Designing a minibinder against a Corynebacterium phosphotyrosine phosphatase domain

How can a small protein grip a surface where greasy side chains lie among charged ones? It has to cover the hydrophobic groups while leaving nearby acids and bases with water or a polar partner. That is the problem at this largely helical site on a phosphotyrosine protein phosphatase I domain-containing protein from Corynebacterium. All structures and binding effects described here are computed, and none has been measured.

Target sequence: MSEVLFVSSSNMGLSRVLEGLLRQAAPGLTVLSAGISIDDDDRGLDEDARRALCEVGARCDGDPHQLTPSLADSADVVIVVGKIDVSDYIAPDVETERWEYDDPADRGIYGYSRYAELRDFFTLRVNTLAERFAA

Starting binder, 77 residues: SLDFSSYRLDFDSPEFRAFVEEVTGGPFLEPYLALLRRGGPRALTAFYYSVYYLLPEEEREAFSRRFLEFAERNNAQ

The predicted pose of the binder on its target:
Amino acid sequence: MSEVLFVSSSNMGLSRVLEGLLRQAAPGLTVLSAGISIDDDDRGLDEDARRALCEVGARCDGDPHQLTPSLADSADVVIVVGKIDVSDYIAPDVETERWEYDDPADRGIYGYSRYAELRDFFTLRVNTLAERFAA
Amino acid sequence: SLDFSSYRLDFDSPEFRAFVEEVTGGPFLEPYLALLRRGGPRALTAFYYSVYYLLPEEEREAFSRRFLEFAERNNAQ
């Protein structure tokens, strides 16, 4: 069973959106997400991120998870979202891709609208990744 | 940082379909058209960046100019 791990900072938003999208696109994959700087008190999913997922029939249940070397080592590919530094968690021989993006917040777009733009932006990359494993 | 949410393009036109096919290379044409039709002008910015970040860095400026020129020329009047 192939496994994909999405990594972001808090694991309350964007990596959870990506997890939900890929799980929907490739139900035969194991899809996980984690953060490098999570808060132990965080629960669930950012409500605006949840709304953006729900709008396209996707979901991401559960709570944030801290990235660990063990979690990264178990993945067939780790997708690092944005420019965060993961070098303390991911060994050099782990298959890793970096997915850059333009943050709508830099254009004054926040909340649900920010997540909706990011969801739509990542749709091609997610669908391409899903096809890579569908063969 | 570009934003295309003020543009009004005809997502059903043959010109727009041809443009999407040109910049995406074809295999995801129908999914992209569906996303643009659902999201409208807000999805146009997302679409722009989804192609932008897949390009080699040296091709990005030329792509941005081509996208802007298409949007300006085809913006509803």
């Amino acid at each position: 069973m192939s496994e994909v791990l999405f990594v972001s900072s808090s694991n309350m938003g964007l990596s959870r959106v990506l997890e939900g999208l890929l799980r929907q696109a490739a139900p035969g994959l194991t899809v996980l997400s984690a953060g490098i700087s999570i808060d132990d008190d965080d629960r669930g999913l950012d409500e605006d991120a949840r709304r953006a997922l729900c709008e396209v029939g996707a979901r991401c249940d559960g709570d944030p998870h801290q990235l660990t070397p063990s979690l990264a080592d178990s993945a067939d590919v780790v997708i690092v979202v944005g420019k965060i530094d993961v070098s303390d968690y991911i060994a050099p021989d782990v298959e890793t891709e970096r997915w850059e993006y333009d943050d709508p917040a830099d254009r004054g777009i926040y909340g649900y609208s920010r997540y909706a733009e990011l969801r739509d932006f990542f749709t091609l990359r997610v669908n391409t990744l899903a096809e890579r494993f569908a063969a | 940082s570009l934003d295309f949410s003020s543009y009004r393009l005809d997502f059903d036109s043959p010109e727009f379909r041809a443009f999407v096919e040109e910049v995406t290379g074809g295999p995801f044409l129908e999914p992209y058209l569906a996303l643009l039709r659902r999201g409208g002008p807000r999805a146009l910015t997302a679409f722009y960046y989804s192609v932008y970040y897949l390009l080699p860095e040296e091709e990005r400026e030329a792509f941005s100019r081509r996208f802007l020129e298409f949007a300006e020329r085809n913006n509803a009047q």

In the starting model, binder helix 2 lays Y32 against target L124 and L35 against target D120, which also forms a salt bridge with binder R38. From helix 3, binder T45 meets target E117, while A46, Y49 and Y53 gather around target F121. At the binder's N-terminus, S1 and D3 reach target R107. Each design is compared with the reference, the best binder up to that point, which is initially the starting sequence.

1. L35A is computed to be strongly unfavorable. The leucine in helix 2 rests against target D120, and with alanine there is no reliable model of the complex. A single methyl group is probably too short to fill this part of the interface, so the leucine stays.

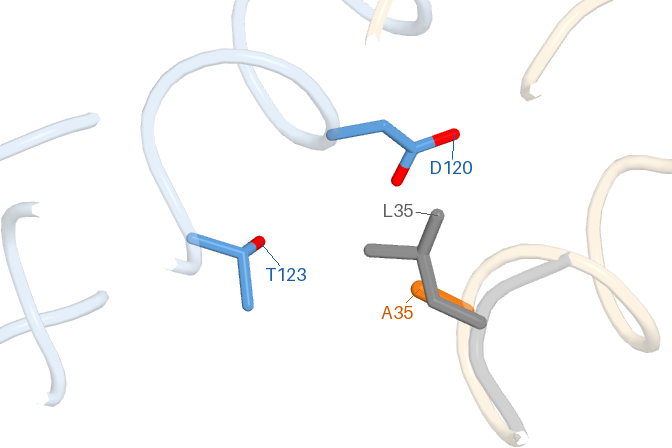
L35A is shown near target D120 and T123, with the old side chain gray, the new one orange and target residues blue. These views use one predicted model apiece and draw its polar contacts as dashes; the discussion ignores those that don't recur across predictions.

2. S50D underperforms badly in silico and is dropped. The serine in helix 3 only grazes target F121, and the aspartate variant has no trustworthy bound arrangement. A plausible cause is the cost of taking a carboxylate out of water beside an aromatic ring, on an already acidic surface.

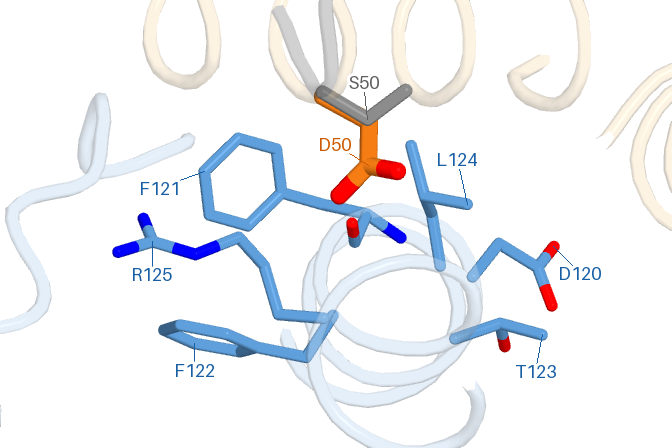
S50D is laid onto the earlier design's pose, with target D120, F121, F122, T123, L124 and R125.

3. R42F is predicted to be very harmful. The arginine in helix 3 just brushes target S113, whereas phenylalanine packs against target I109, S113 and E117. Binder R38 also gains contact with target V56, but the salt bridge from binder D3 to target R107 disappears. The added packing may not repay the loss of that bridge and of a positive charge near E117. Arginine is retained.

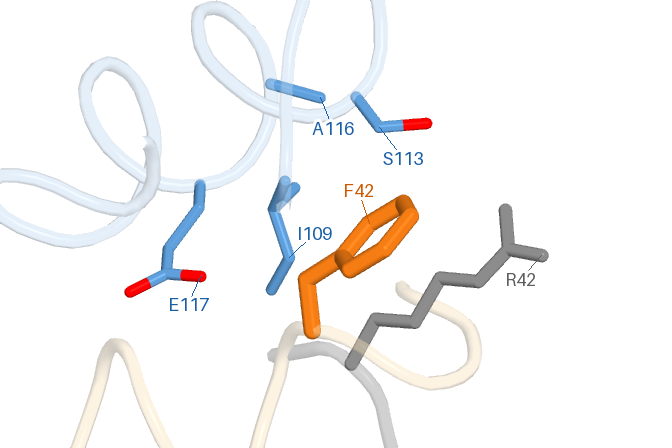
R42F is shown with target I109, S113, A116 and E117.

4. T24A outperforms the reference in silico and replaces it. Neither residue at this helix 1 position keeps a steady contact with the target. The only new feature is that binder D3 comes close to the like-charged target E117, which does not explain a gain. Alanine favors helices more than threonine does, so the benefit may lie within the binder's own fold.

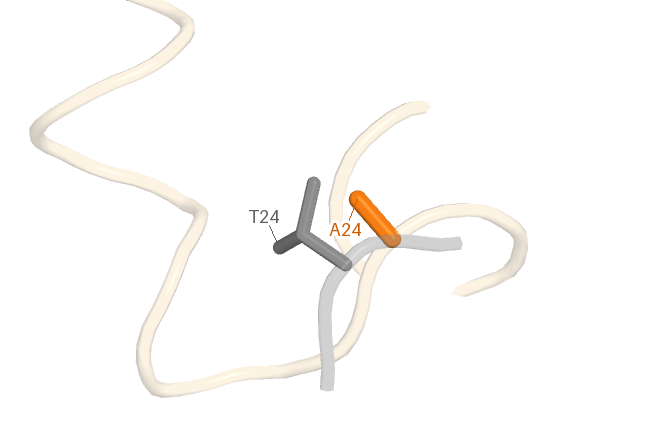
T24A is shown with no target residue close enough to draw.

5. L2Q is computed to be unfavorable and is not kept. The leucine in the N-terminal loop hardly reaches target R107. With glutamine, a backbone hydrogen bond forms to R107, and binder Y49 gains a hydrogen bond to target D102. However, binder D3 loses its salt bridge to R107 and its proximity to target E117. Giving up the bridge may cost more than the new bonds return.

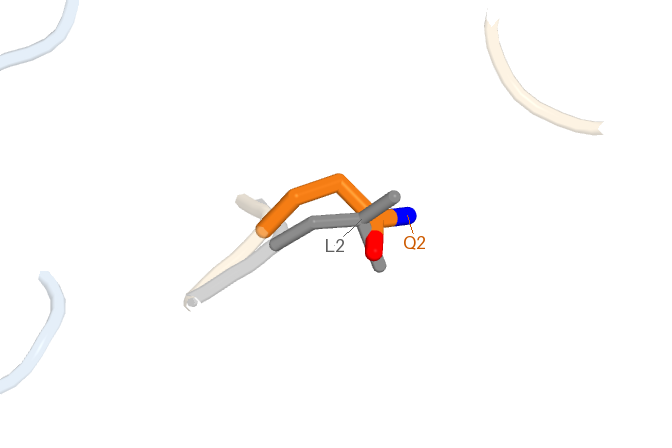
L2Q is shown with no target residue near enough to appear.

6. L35I is predicted to be helpful, and the reference now carries T24A+L35I. Where leucine packs against target D120, isoleucine reaches T123 and L124 as well. Elsewhere, binder S1 stops packing against target R107, and binder D3 is no longer close to target E117. The two side chains are isomers, so with the alanine result this suggests that position 35 needs both hydrophobic bulk and a suitable shape.

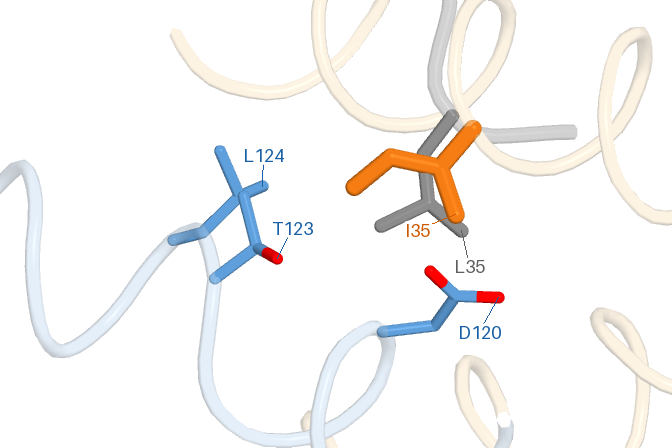
L35I is shown with target D120, T123 and L124.

7. Y49L underperforms in silico, so tyrosine stays. Both side chains pack from helix 3 against target D102 and F121, but binder T45 loses its contact with target E117. Leucine may be a poorer match than a broad ring with a polar tip for a spot between an aromatic residue and an acid.

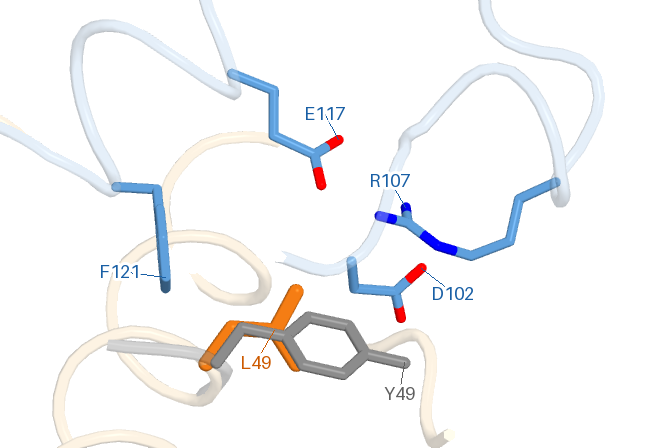
Y49L is shown with target D102, R107, E117 and F121.

8. For Y49V, the computed effect is strongly unfavorable. The tyrosine's packing against target D102 and F121 gives way to a complex that cannot be modelled with confidence. The decline from tyrosine to leucine to valine suggests that this position needs size and reach. Tyrosine again stays.

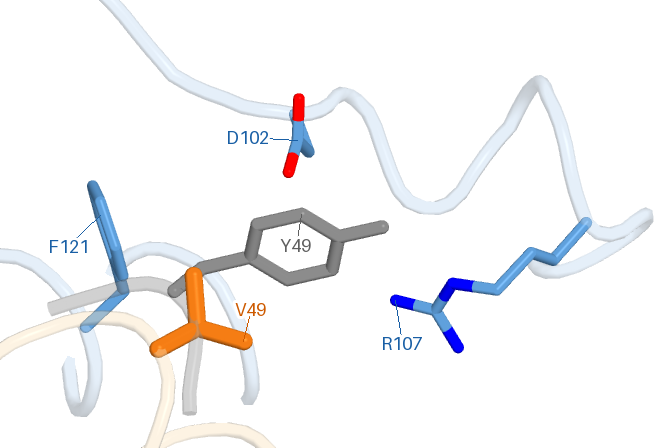
Y49V is shown with target D102, R107 and F121.

9. Y32W outperforms the reference by a wide margin in silico. Both rings pack from helix 2 against target L124, and the only other change is that binder D3 is again near target E117. The partner is the same, but the larger indole probably covers the leucine more fully. The reference becomes T24A+L35I+Y32W.

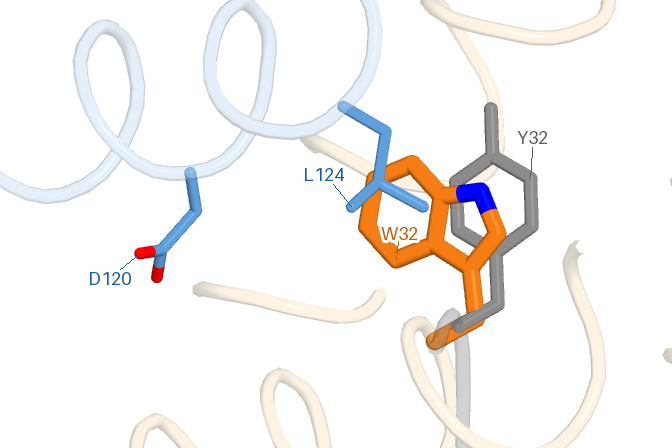
Y32W is shown with target D120 and L124.

10. R38E is predicted to be harmless, though it brings no gain. The arginine in helix 2 packs against target V56 and forms a salt bridge with target D120, but it also lies near the positive target R119. Glutamate makes no lasting contact. The arginine's attraction and repulsion may roughly cancel, and exposed salt bridges often contribute little. The reference keeps R38.

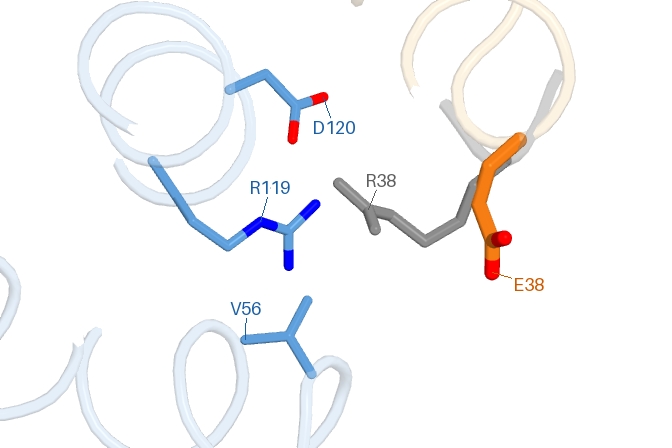
R38E is shown with target V56, R119 and D120.

11. W32Q is computed to be highly unfavorable. Tryptophan packs against target L124, which glutamine only skims. Binder P31 and I35 also lose L124, and binder D3 leaves the vicinity of target E117. Binder F28 picks up target N127 and E131, and binder L54 meets L124. This rearrangement suggests that a large ring at position 32 helps seat the whole of helix 2. Tryptophan remains.

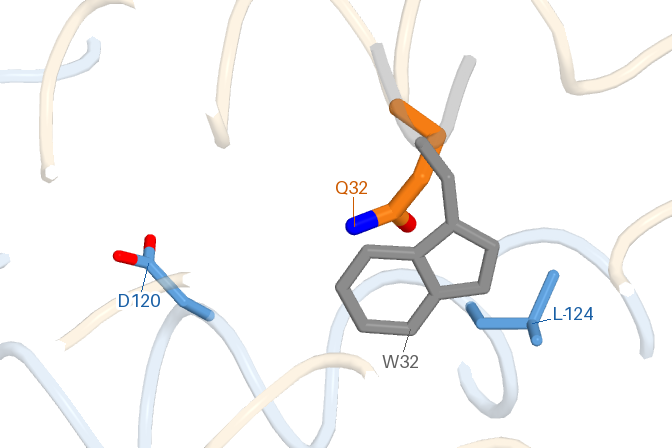
W32Q is shown with target D120 and L124.

12. T45A is predicted to be harmful and is set aside. The threonine in helix 3 packs against target E117, while alanine makes only glancing contact with E117 and R107. Binder D3 loses its packing and salt bridge with target R107, along with its proximity to E117. Threonine may fill a small space in a way that also steadies the N-terminal loop.

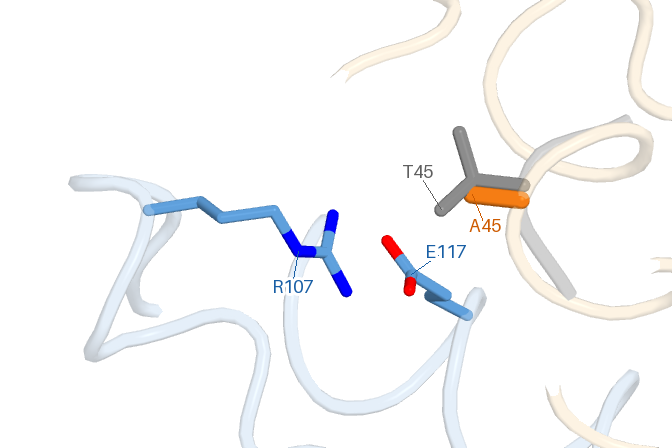
T45A is shown with target R107 and E117.

13. A43V underperforms severely in silico. Either residue at this helix 3 position makes only marginal contact with target D120, and binder D3 is no longer near target E117. These contacts do not account for so large an effect. The branched valine may crowd the binder's own packing or weaken the helix, and alanine is kept.

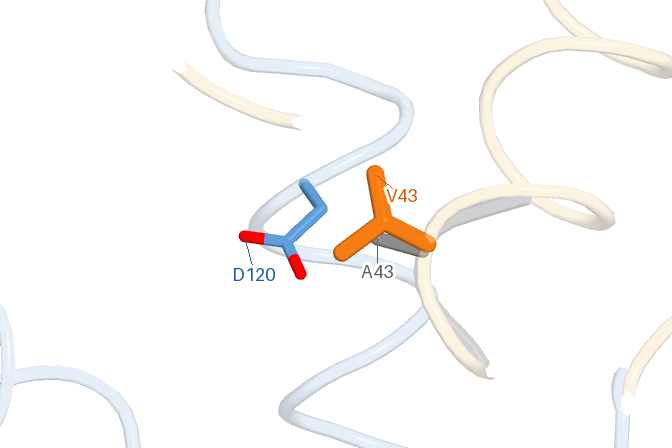
A43V is shown with target D120.

14. F28Y is computed to be neutral. Both rings pack from helix 2 against target L124, and no other contact changes. The added hydroxyl can presumably stay in water. The reference keeps phenylalanine.

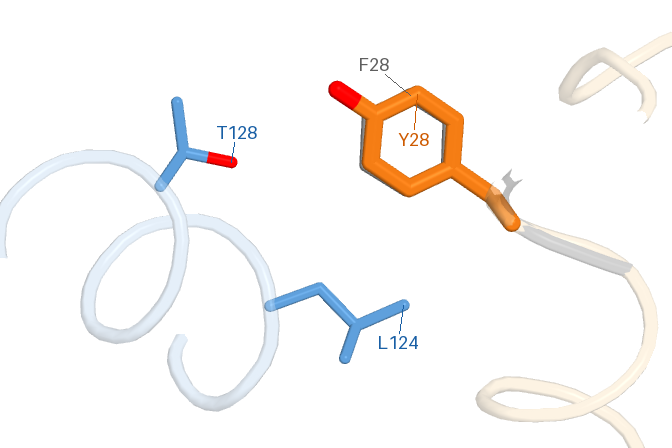
F28Y is shown with target L124 and T128.

15. F28R performs about as well as the reference in silico and is not adopted. Arginine preserves the packing against target L124, probably through the hydrocarbon part of its side chain. Position 28 thus appears to be a tolerant edge position, although it touches the same leucine as the far more sensitive position 32.

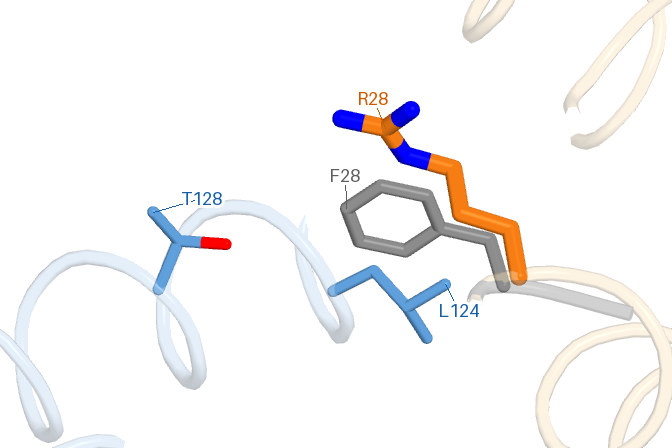
F28R is shown with target L124 and T128.

16. L2K is predicted to be harmless but no better, so leucine stays. A faint contact with target R107 becomes a backbone hydrogen bond. Binder S1 also gains a hydrogen bond to R107 and binder Y49 gains one to target D102, while binder D3 is no longer near target E117. Unlike L2Q, this edit does not cost the salt bridge from D3 to R107, which may explain the milder result.

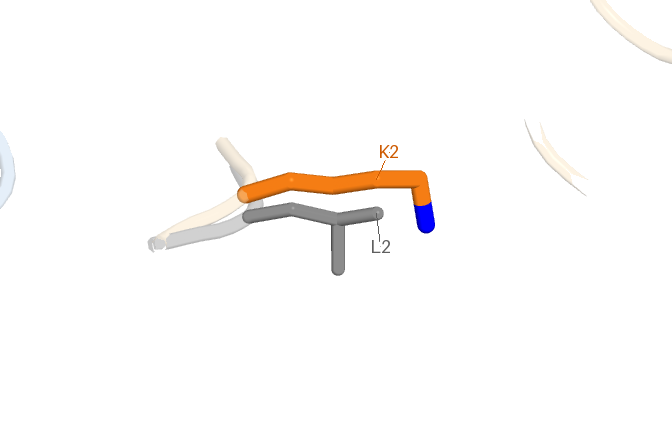
L2K is shown with no target residue within drawing range.

17. T45R is computed to be very unfavorable and is discarded. Threonine packs against target E117, but the arginine variant yields no dependable bound structure. Although arginine could in principle pair with E117, it may be too long for the space and too near the positive target R107. Since alanine also underperforms, an intermediate size seems to suit this position.

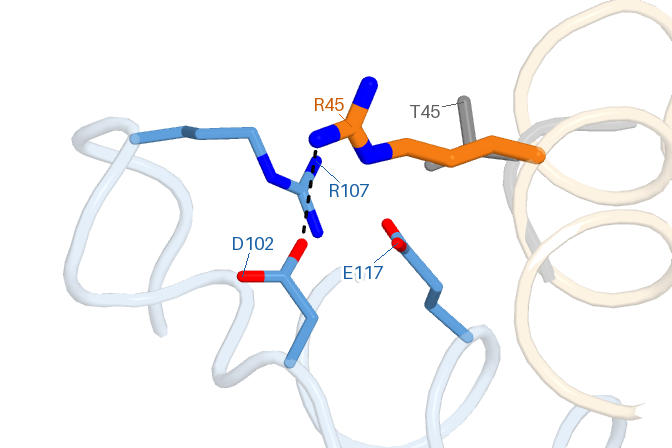
T45R is shown with target D102, R107 and E117.

The best design overall is T24A+L35I+Y32W. It far outperforms the starting binder in silico, and its interface is predicted with confidence.

Final sequence: SLDFSSYRLDFDSPEFRAFVEEVAGGPFLEPWLAILRRGGPRALTAFYYSVYYLLPEEEREAFSRRFLEFAERNNAQ

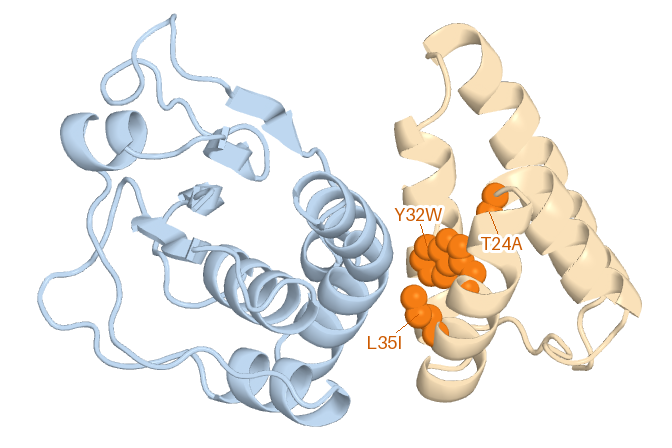
The final complex is shown with the target pale blue, the binder pale orange and the side chains that differ from the start as orange spheres.

The predictions favor a binder that covers two hydrophobic target residues, L124 and F121. At L124, they favor a large aromatic at binder position 32, with tryptophan the best tried. Beside it, isoleucine at 35 spans target D120, T123 and L124. At F121, they favor tyrosine at binder position 49, which also reaches target D102, and serine over aspartate at 50. Binder A46 and Y53 complete this patch in the model, but neither is varied.

Around these patches, the predictions favor threonine at binder position 45 against target E117, arginine at 42, and alanine at 43 and 24. Keeping the salt bridge from binder D3 to target R107 also looks worthwhile, since its loss accompanies several poorer designs. Binder positions 28 and 38 tolerate the substitutions tried, and position 2 accepts lysine but fares worse with glutamine. The changes to avoid are smaller side chains at 32, 35, 45 and 49, a negative charge beside target F121, phenylalanine at 42, and added bulk at 43 or 45.